# Fitting a minibinder to a bacterial methyltransferase

A tryptophan sits in a short loop between helices of a bacterial type 11 methyltransferase, offering a broad aromatic surface to a binder. Beside it is a histidine, at the end of a helix that displays a hydrophobic strip edged by glutamates.

The target sequence: MIPLEQHQLEIQKNLRAWKAKPLLQQIYAGFYQQIIALIDRQMPGRIIEIGSGIGNLKQHLPEAISTDLFANPWLDIVCDGYDLPFKNESLSHLVLFDVFHHLEAPNAFLAKAKRVLKPNGRLILFEPFISWSSHPVYGLLHHEPVALNERINFDHSFPPPRDYYAAQGNATRLFFRKETPSWPEQWNVFHAQAFSSFGYLLSGGYSKPALYPASCFEFTELLDGALSHWPRLFGGRCLVGLSPR

The starting minibinder, 67 residues long: MKIKKKIVDIIFKILILLSLIGYFGNDDITDTYKKKDFKTKIKEFLKDYKIIFKVYKKIMKKLDELE

The predicted pose of the binder on its target:
Amino acid sequence: MIPLEQHQLEIQKNLRAWKAKPLLQQIYAGFYQQIIALIDRQMPGRIIEIGSGIGNLKQHLPEAISTDLFANPWLDIVCDGYDLPFKNESLSHLVLFDVFHHLEAPNAFLAKAKRVLKPNGRLILFEPFISWSSHPVYGLLHHEPVALNERINFDHSFPPPRDYYAAQGNATRLFFRKETPSWPEQWNVFHAQAFSSFGYLLSGGYSKPALYPASCFEFTELLDGALSHWPRLFGGRCLVGLSPR
Amino acid sequence: MKIKKKIVDIIFKILILLSLIGYFGNDDITDTYKKKDFKTKIKEFLKDYKIIFKVYKKIMKKLDELE
């Protein structure tokens, strides 16, 4: 089974990279803190992570329930983002970390997410952001397509089965270029931030060696902080917070 | 060593200037969802300035120790 075998090979590769690469752990800790800042821990209900992969968010947010499409020992639930096994209006938060751009039918997902979230619940997306500078980096140094010109399926409840889908630009297109006919009627955007992440982009992520020594990480954070004021030029990641309308 | 200190000084002045221009001279696309008022921009800039200056002092102290 190519999709299951490909998923598990990617999981094992990412686990090895994570253990071998303290710089990657520092970078992702910063990303998780940004996500956690959007979580209202006093809100009753469950916090669900969709597409948990190797499960690192839970180390920073232990009350989160980790899920993925395929089972692994560290996951709490096996679930499909298009068929969420939760009661109507039962969840306080849904978190997608680097998952939204794998969703071929984003409006179908958003409809399912709205069903399971409480009226005051939150959907939190942490995604690639495609800018003037990040476009060549994501296009040339990452294996997933940027796909800025591909059609997005806005009207389909479920996509046909596919072996693989990735469009790293979809969060940029939907939430910052506003390329969708219907999601703004159903959701309030309470947070939308695009920021520079050269510390991440030059780190090589899970797949490549870092282009700078770990001792430079503190400086990359200062530089990214300054460059984040120009997200069209220097943006590399984005954080989007949505609440049901 | 004097040259290294001058280079660090210039780099950090550029970082501070970029941050200042970014807070007060830029229309961020995220502002279309939530605008920040002038007092908030000042507060956030001063917070960033403190962090930048702290790192600057740490580097300059280390360079002084190497002299």

The binder's first helix lays I11, F12 and L15 against target F219, L222 and L223, while its L18 and I21 meet the tryptophan, W230. A loop follows, reaching toward target P231 and A192, and the second helix returns alongside target E218 and L222. Throughout, residues numbered above 100 belong to the target, and the rest to the binder.

All structures and binding changes here come from computer prediction, with nothing measured in a lab. Each mutant is compared with the reference, the best design up to that point, beginning with the starting sequence.

## 1. What do Y23K, N26K and Y33L do?

In the reference, Y23 rests on target H229, while N26 hydrogen bonds to that histidine's backbone and touches W230. Y33 hydrogen bonds to the backbone of F175 and lies against K178, V189 and A192.

The mutant is a poorer predicted binder, with no reliable placement on the target. Losing two aromatic rings and the groups behind those hydrogen bonds may be responsible, though the effects cannot be separated.

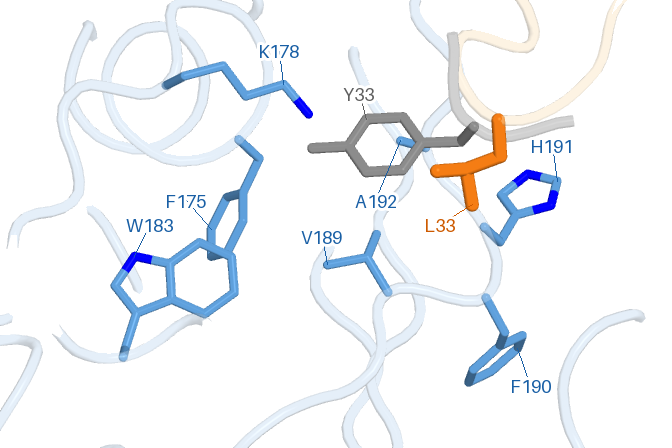
Y33L near target F175, K178, V189 and A192, with the old side chain in gray, the new one in orange and target residues in blue. Only one of the repeated predictions is pictured each time, with dashes for its possible hydrogen bonds; the description keeps to bonds found in a majority of the models.

## 2. How do L18H, Y23F and K58R fare?

L18 leans on target W230, Y23 contacts H229, and K58 forms a salt bridge with E218.

Together these mutations are predicted to impair binding, and the binder's position becomes uncertain. Y23F keeps a ring and K58R keeps a charge, so a polar histidine against the tryptophan is a plausible but unproven cause.

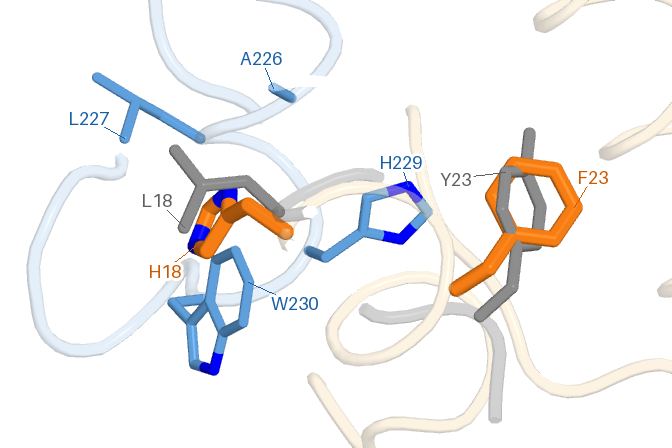
L18H and Y23F, overlaid on the reference pose, beside target H229 and W230.

## 3. What happens with F12W, I21Y and T32Y?

All three side chains grow. F12 sits against target L222 and I21 against W230, while T32 only grazes K178.

The result is a poorer predicted binder. No dependable complex emerges, but the larger rings at 12 and 21 may crowd surfaces that are already in contact.

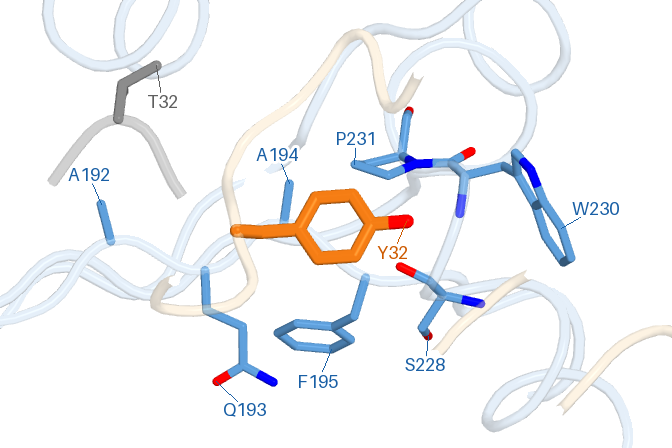
T32Y, overlaid on the reference pose, with target A192, Q193 and P231.

## 4. What is the effect of L15E, I29M and I52Y?

L15 covers target L223, and I29 nestles among F129, F176, P231 and R232. I52 just reaches L222.

This combination is predicted to impair binding and leaves the docking unresolved. L15E is a natural suspect, since burying a carboxylate against leucine strips away its water without supplying a polar partner. The other mutations could also contribute.

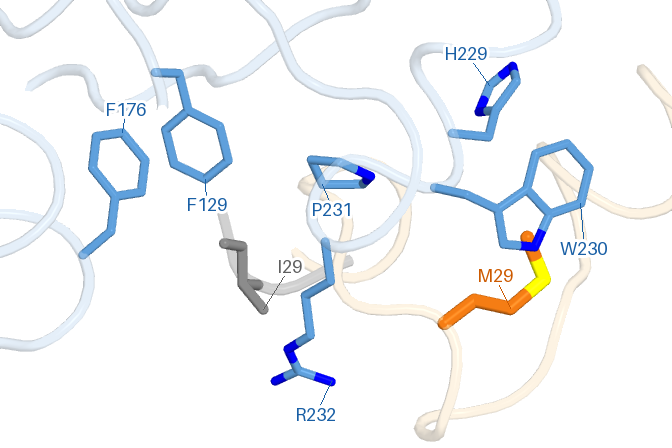
I29M, overlaid on the reference pose, among target F129, F176, P231 and R232.

## 5. What does K58D do alone?

This mutation reverses the charge of the lysine that pairs with target E218.

The mutant is a poorer predicted binder, and its contacts cannot be assigned with confidence. The likely explanation is electrostatic: an attraction to E218 gives way to repulsion between two acids.

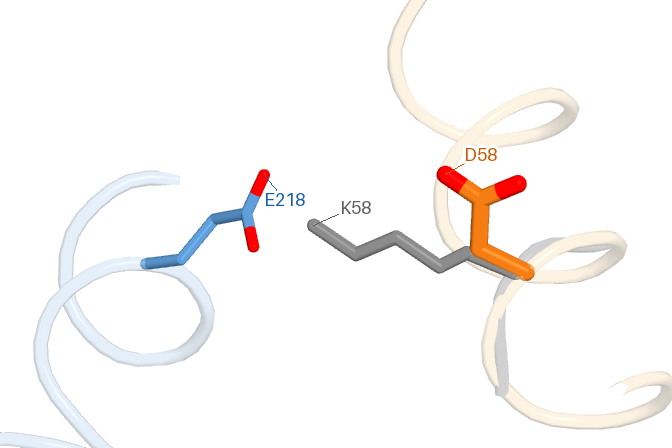
K58D, overlaid on the reference pose, beside target E218.

## 6. How does I51R change the interface?

I51, on the second helix, makes only glancing contact with target L222.

Arginine here gives a far better predicted binder, which becomes the reference. R51 forms a salt bridge with E221 and lies against L222. Elsewhere, F12 picks up F219 and I52 settles onto L222, while some loop contacts disappear.

Arginine probably suits this boundary between hydrophobic and acidic surface because it carries a polar, positive tip on a hydrocarbon stem. How much the salt bridge itself contributes is not isolated.

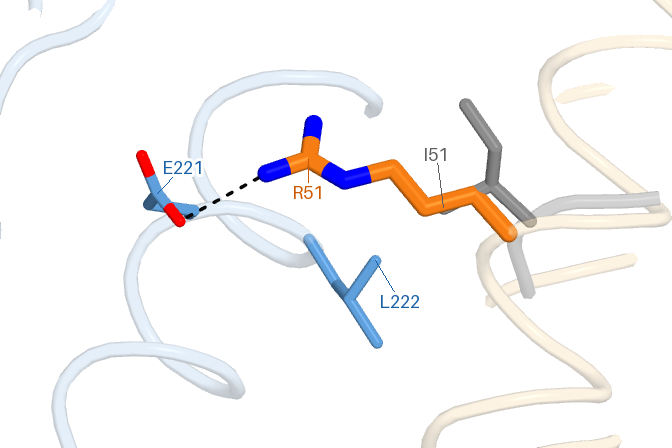
I51R beside target E221 and L222.

## 7. What does T32P do in the loop?

In the new reference, T32 lightly brushes target A192.

Predicted binding is essentially unchanged, and the mutation is not kept. P32 contacts F176 and A192, and Y33 regains K178. The loop seems to accept proline's restricted backbone here, but additional contacts need not bring a benefit.

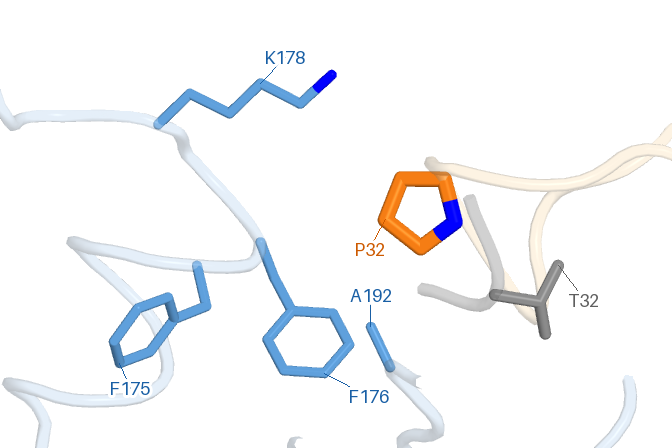
T32P near target F176, K178 and A192, with the reference overlaid on the mutant's pose.

## 8. What follows from L15P, D28E and Y33I?

L15 now spans target F219, L222 and L223. Y33 rests on V189 and A192, and D28 has no consistent partner.

The mutant is a far poorer predicted binder. It docks differently, with P15 against W230 and neither E28 nor I33 holding on to the target. Proline lacks the backbone hydrogen that helical bonding requires, so distortion of the first helix may add to the loss of the leucine and tyrosine surfaces.

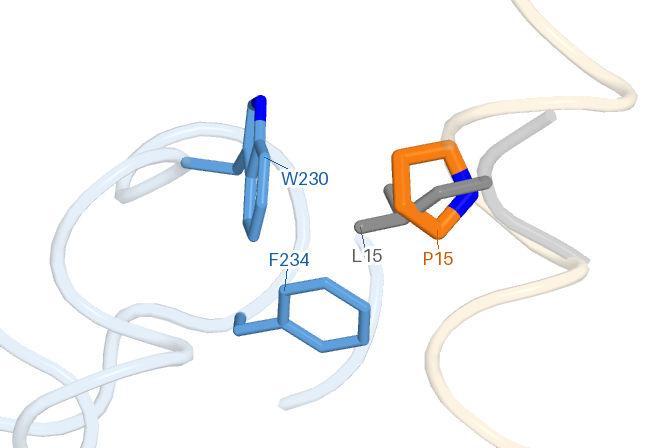
L15P with target W230 and F234, with the reference overlaid on the mutant's pose.

## 9. How do L15M, D28N, R51V and V55F combine?

L15, R51 and V55 converge on target L222. L15 also touches F219 and L223, R51 pairs with E221, and V55 meets E218. D28 makes no lasting contact.

These mutations are predicted to impair binding severely, and no trustworthy arrangement remains. Valine returns position 51 to a branched hydrophobe like the original isoleucine, while phenylalanine may overfill the space at 55. Either could matter.

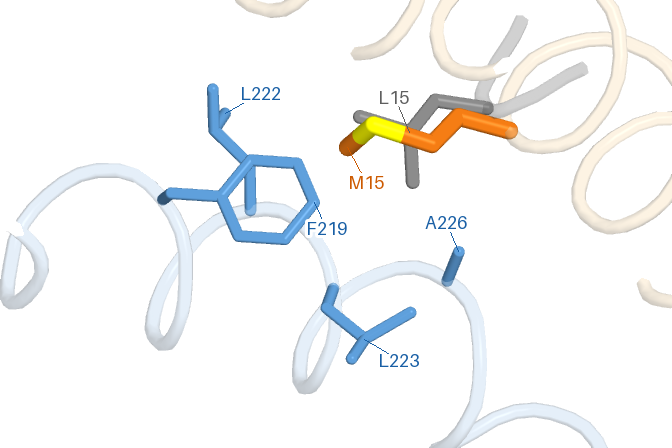
L15M with target F219, L222, L223 and A226.

## 10. What does G22Y change?

G22 lies in the first helix, just within reach of target H229 and W230.

This single mutation yields a much poorer predicted binder, without a well-defined bound position. Glycine probably lets the helix approach the target closely, leaving no room for a tyrosine ring. A residue with little contact can still matter by being small.

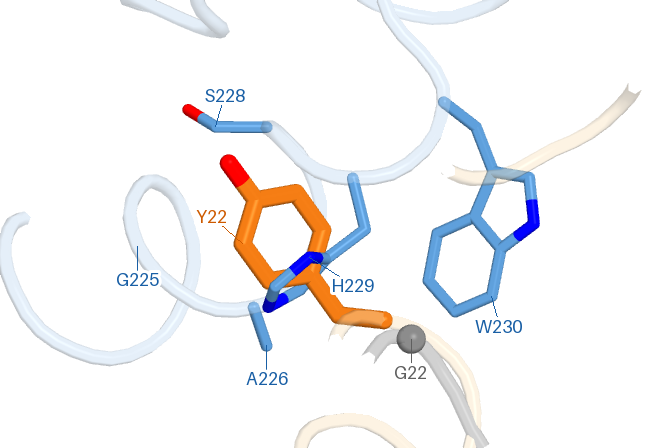
G22Y, overlaid on the reference pose, near target A226, H229 and W230.

## 11. What comes of S19H, N26M and T32Y?

S19 skims target A226 and H229, and T32 skims A192. N26 hydrogen bonds to the H229 backbone and touches W230.

The trio is predicted to improve binding and is carried into the reference. The binder shifts, with H19 lying against A226 and H229 and hydrogen bonding to the latter. Y32 meets F176, while M26 only grazes W230. L18 gains A226 and D31 pairs with K178, but R51 loses its salt bridge to E221.

Histidine may bridge a gap that serine is too short to fill, although the gain belongs to the three mutations together.

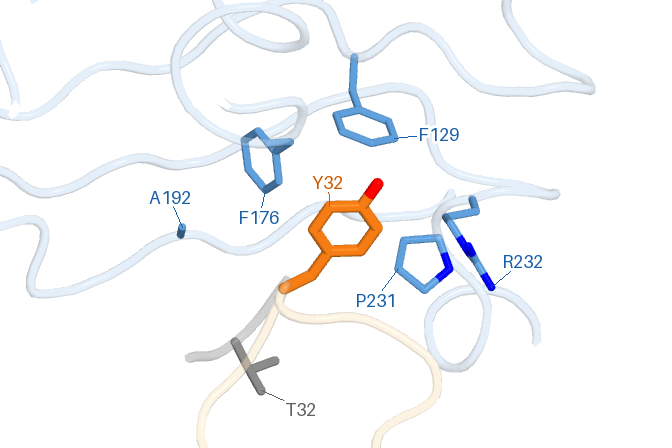
T32Y among target F129, F176, A192 and P231.

## 12. How do H19V, I21L and Y23H compare?

H19 touches target A226 and hydrogen bonds to H229. I21 contacts W230, and Y23 rests on H229.

This mutant is a poorer predicted binder. L21 and H23 keep their predecessors' partners, but V19 retains only A226. The contact of L18 with A226 and the D31 salt bridge also go.

Valine's side chain cannot hydrogen bond to H229, which may explain part of the decline. A new backbone hydrogen bond from G22 to H229 and a restored R51 salt bridge do not make up the difference.

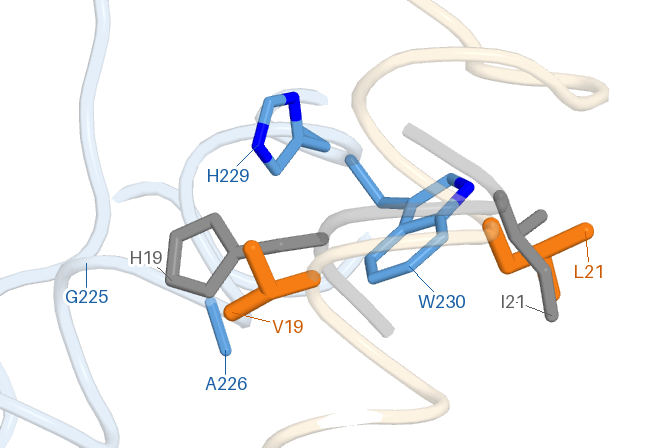
H19V and I21L beside target A226, H229 and W230.

## 13. What happens with F12R, L15Y and L18A?

These positions line the hydrophobic face of the first helix. F12 meets target L222, L15 covers L222 and L223, and L18 touches A226 and W230.

The mutations are predicted to impair binding sharply, and the binder cannot be placed reliably. A charge, a bulky ring and a shortened side chain probably spoil the fit to the target's nonpolar strip, in unknown proportions.

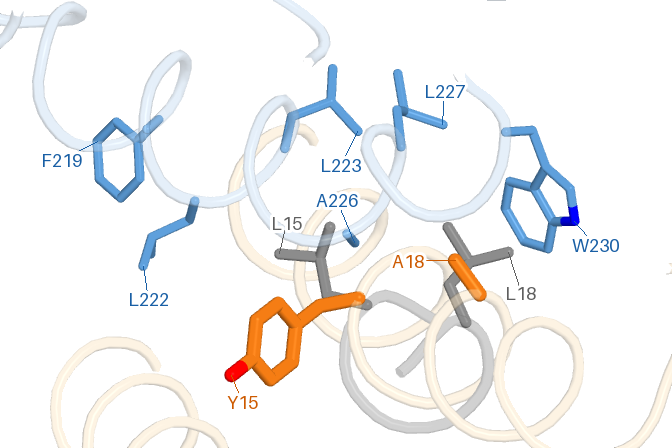
L18A and L15Y facing target L222, L223, A226 and W230.

## 14. What is the effect of Y32P?

The tyrosine at this loop position lies against target F176.

With proline, predicted binding stays about level, so the reference stands. P32 has no persistent target contact, and the salt bridge between D31 and K178 disappears. Both that bridge and the tyrosine look dispensable, which points to S19H, N26M or both as the source of the gain in mutant 11.

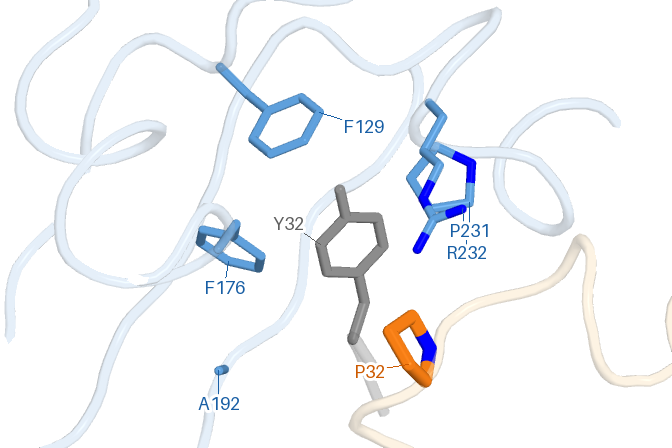
Y32P with target F176, A192 and P231.

## 15. What does R51H do?

In the current reference, R51 makes only marginal contact with target E221 and L222.

The mutant is a comparable predicted binder and is not adopted. H51 sits against L222. Since histidine is usually mostly neutral, this position may need only a polar side chain that can cover the leucine, at least in this pose.

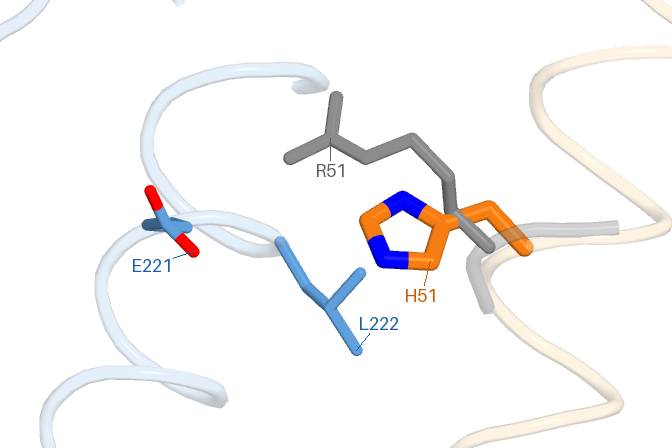
R51H beside target E221 and L222.

## 16. How do I21L, Y32E, I42V and R51K fare?

I21 contacts target W230, Y32 contacts F176, and R51 brushes E221 and L222. I42, in the second helix, has no regular target partner.

The result is a better predicted binder and the new reference. L21 stays on W230 and K51 lies along L222, while E32 and V42 make no sustained contact. D31 loses K178, but the loop engages elsewhere: D27 meets H229, D28 forms a backbone-to-backbone hydrogen bond with it, and I29 touches P231.

A better seated loop may account for the gain, but the contacts do not reveal which mutation causes it.

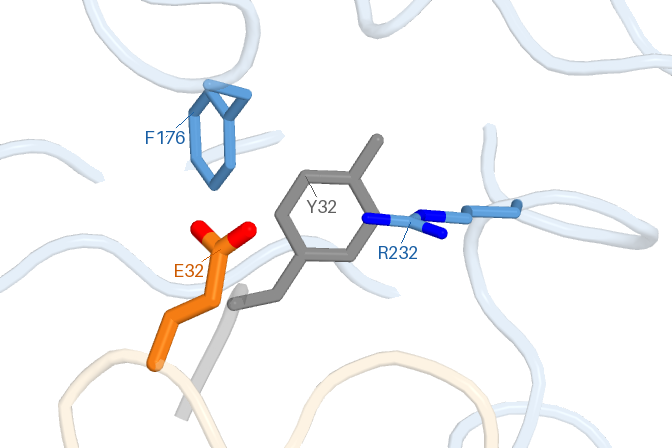
Y32E near target F176 and R232, with the earlier binder overlaid on the mutant's pose.

## 17. What do H19F, I29L and E32K do?

H19 rests on target A226 and hydrogen bonds to H229. I29 touches P231, and E32 has no fixed partner.

This set is predicted to impair binding greatly, leaving no credible bound structure. Phenylalanine, like valine in mutant 12, cannot supply the side-chain hydrogen bond at 19. That is suggestive, but the altered shape and charge of the loop could matter too.

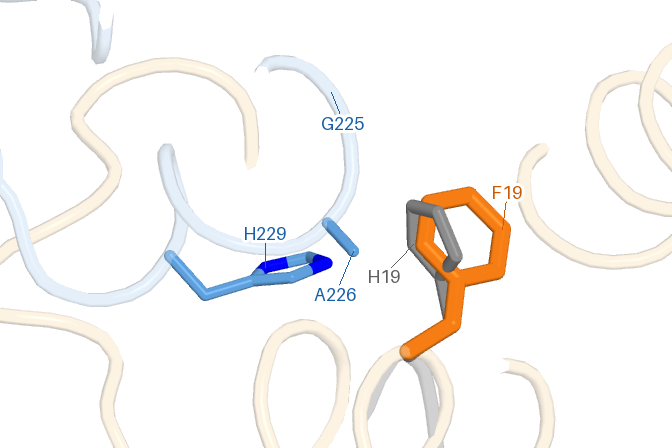
H19F, overlaid on the reference pose, beside target G225, A226 and H229.

## What does this target want from a binder?

Mutant 16 is the best design of the series and a far better predicted binder than the start. It differs from the starting sequence by S19H, I21L, N26M, T32E, I42V and I51K.

Its sequence: MKIKKKIVDIIFKILILLHLLGYFGMDDITDEYKKKDFKTKVKEFLKDYKKIFKVYKKIMKKLDELE

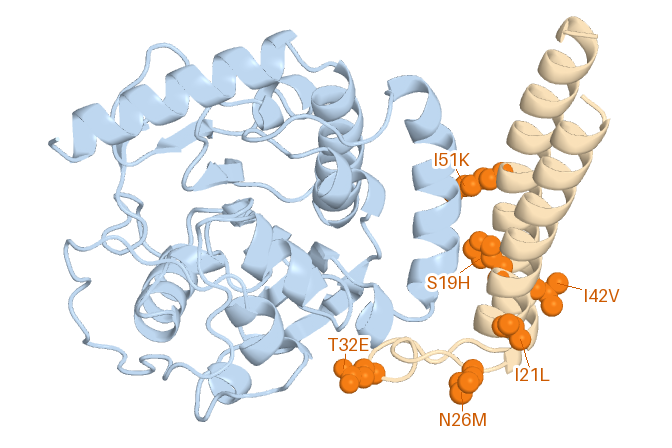
The whole final complex, with the target in pale blue, the binder in pale orange and side chains that differ from the start as orange spheres.

The predictions favor a hydrophobic helical face, with binder I11, F12 and L15 covering target F219, L222 and L223, and aliphatic residues at 18 and 21 against W230. Near target H229, they favor glycine at 22, apparently for clearance, and a hydrogen-bonding histidine at 19, although that histidine is tested only in combinations.

On the second helix, the favored design covers target L222 with I52 and V55 and pairs K58 with target E218. Position 51 does well with a polar side chain that can also lie on L222, such as arginine, lysine or histidine, and a salt bridge to E221 appears optional. In the modelled loop, D28 hydrogen bonds to the target backbone at H229, R232 and L233, while I29 and Y33 rest on P231 and A192. Position 32 accepts varied side chains.

The predictions argue most directly against a bulky ring at 22 and an acid at 58. Less directly, the combined mutants caution against putting charge or proline into the hydrophobic face, enlarging its residues, replacing Y33, or making position 19 purely hydrophobic.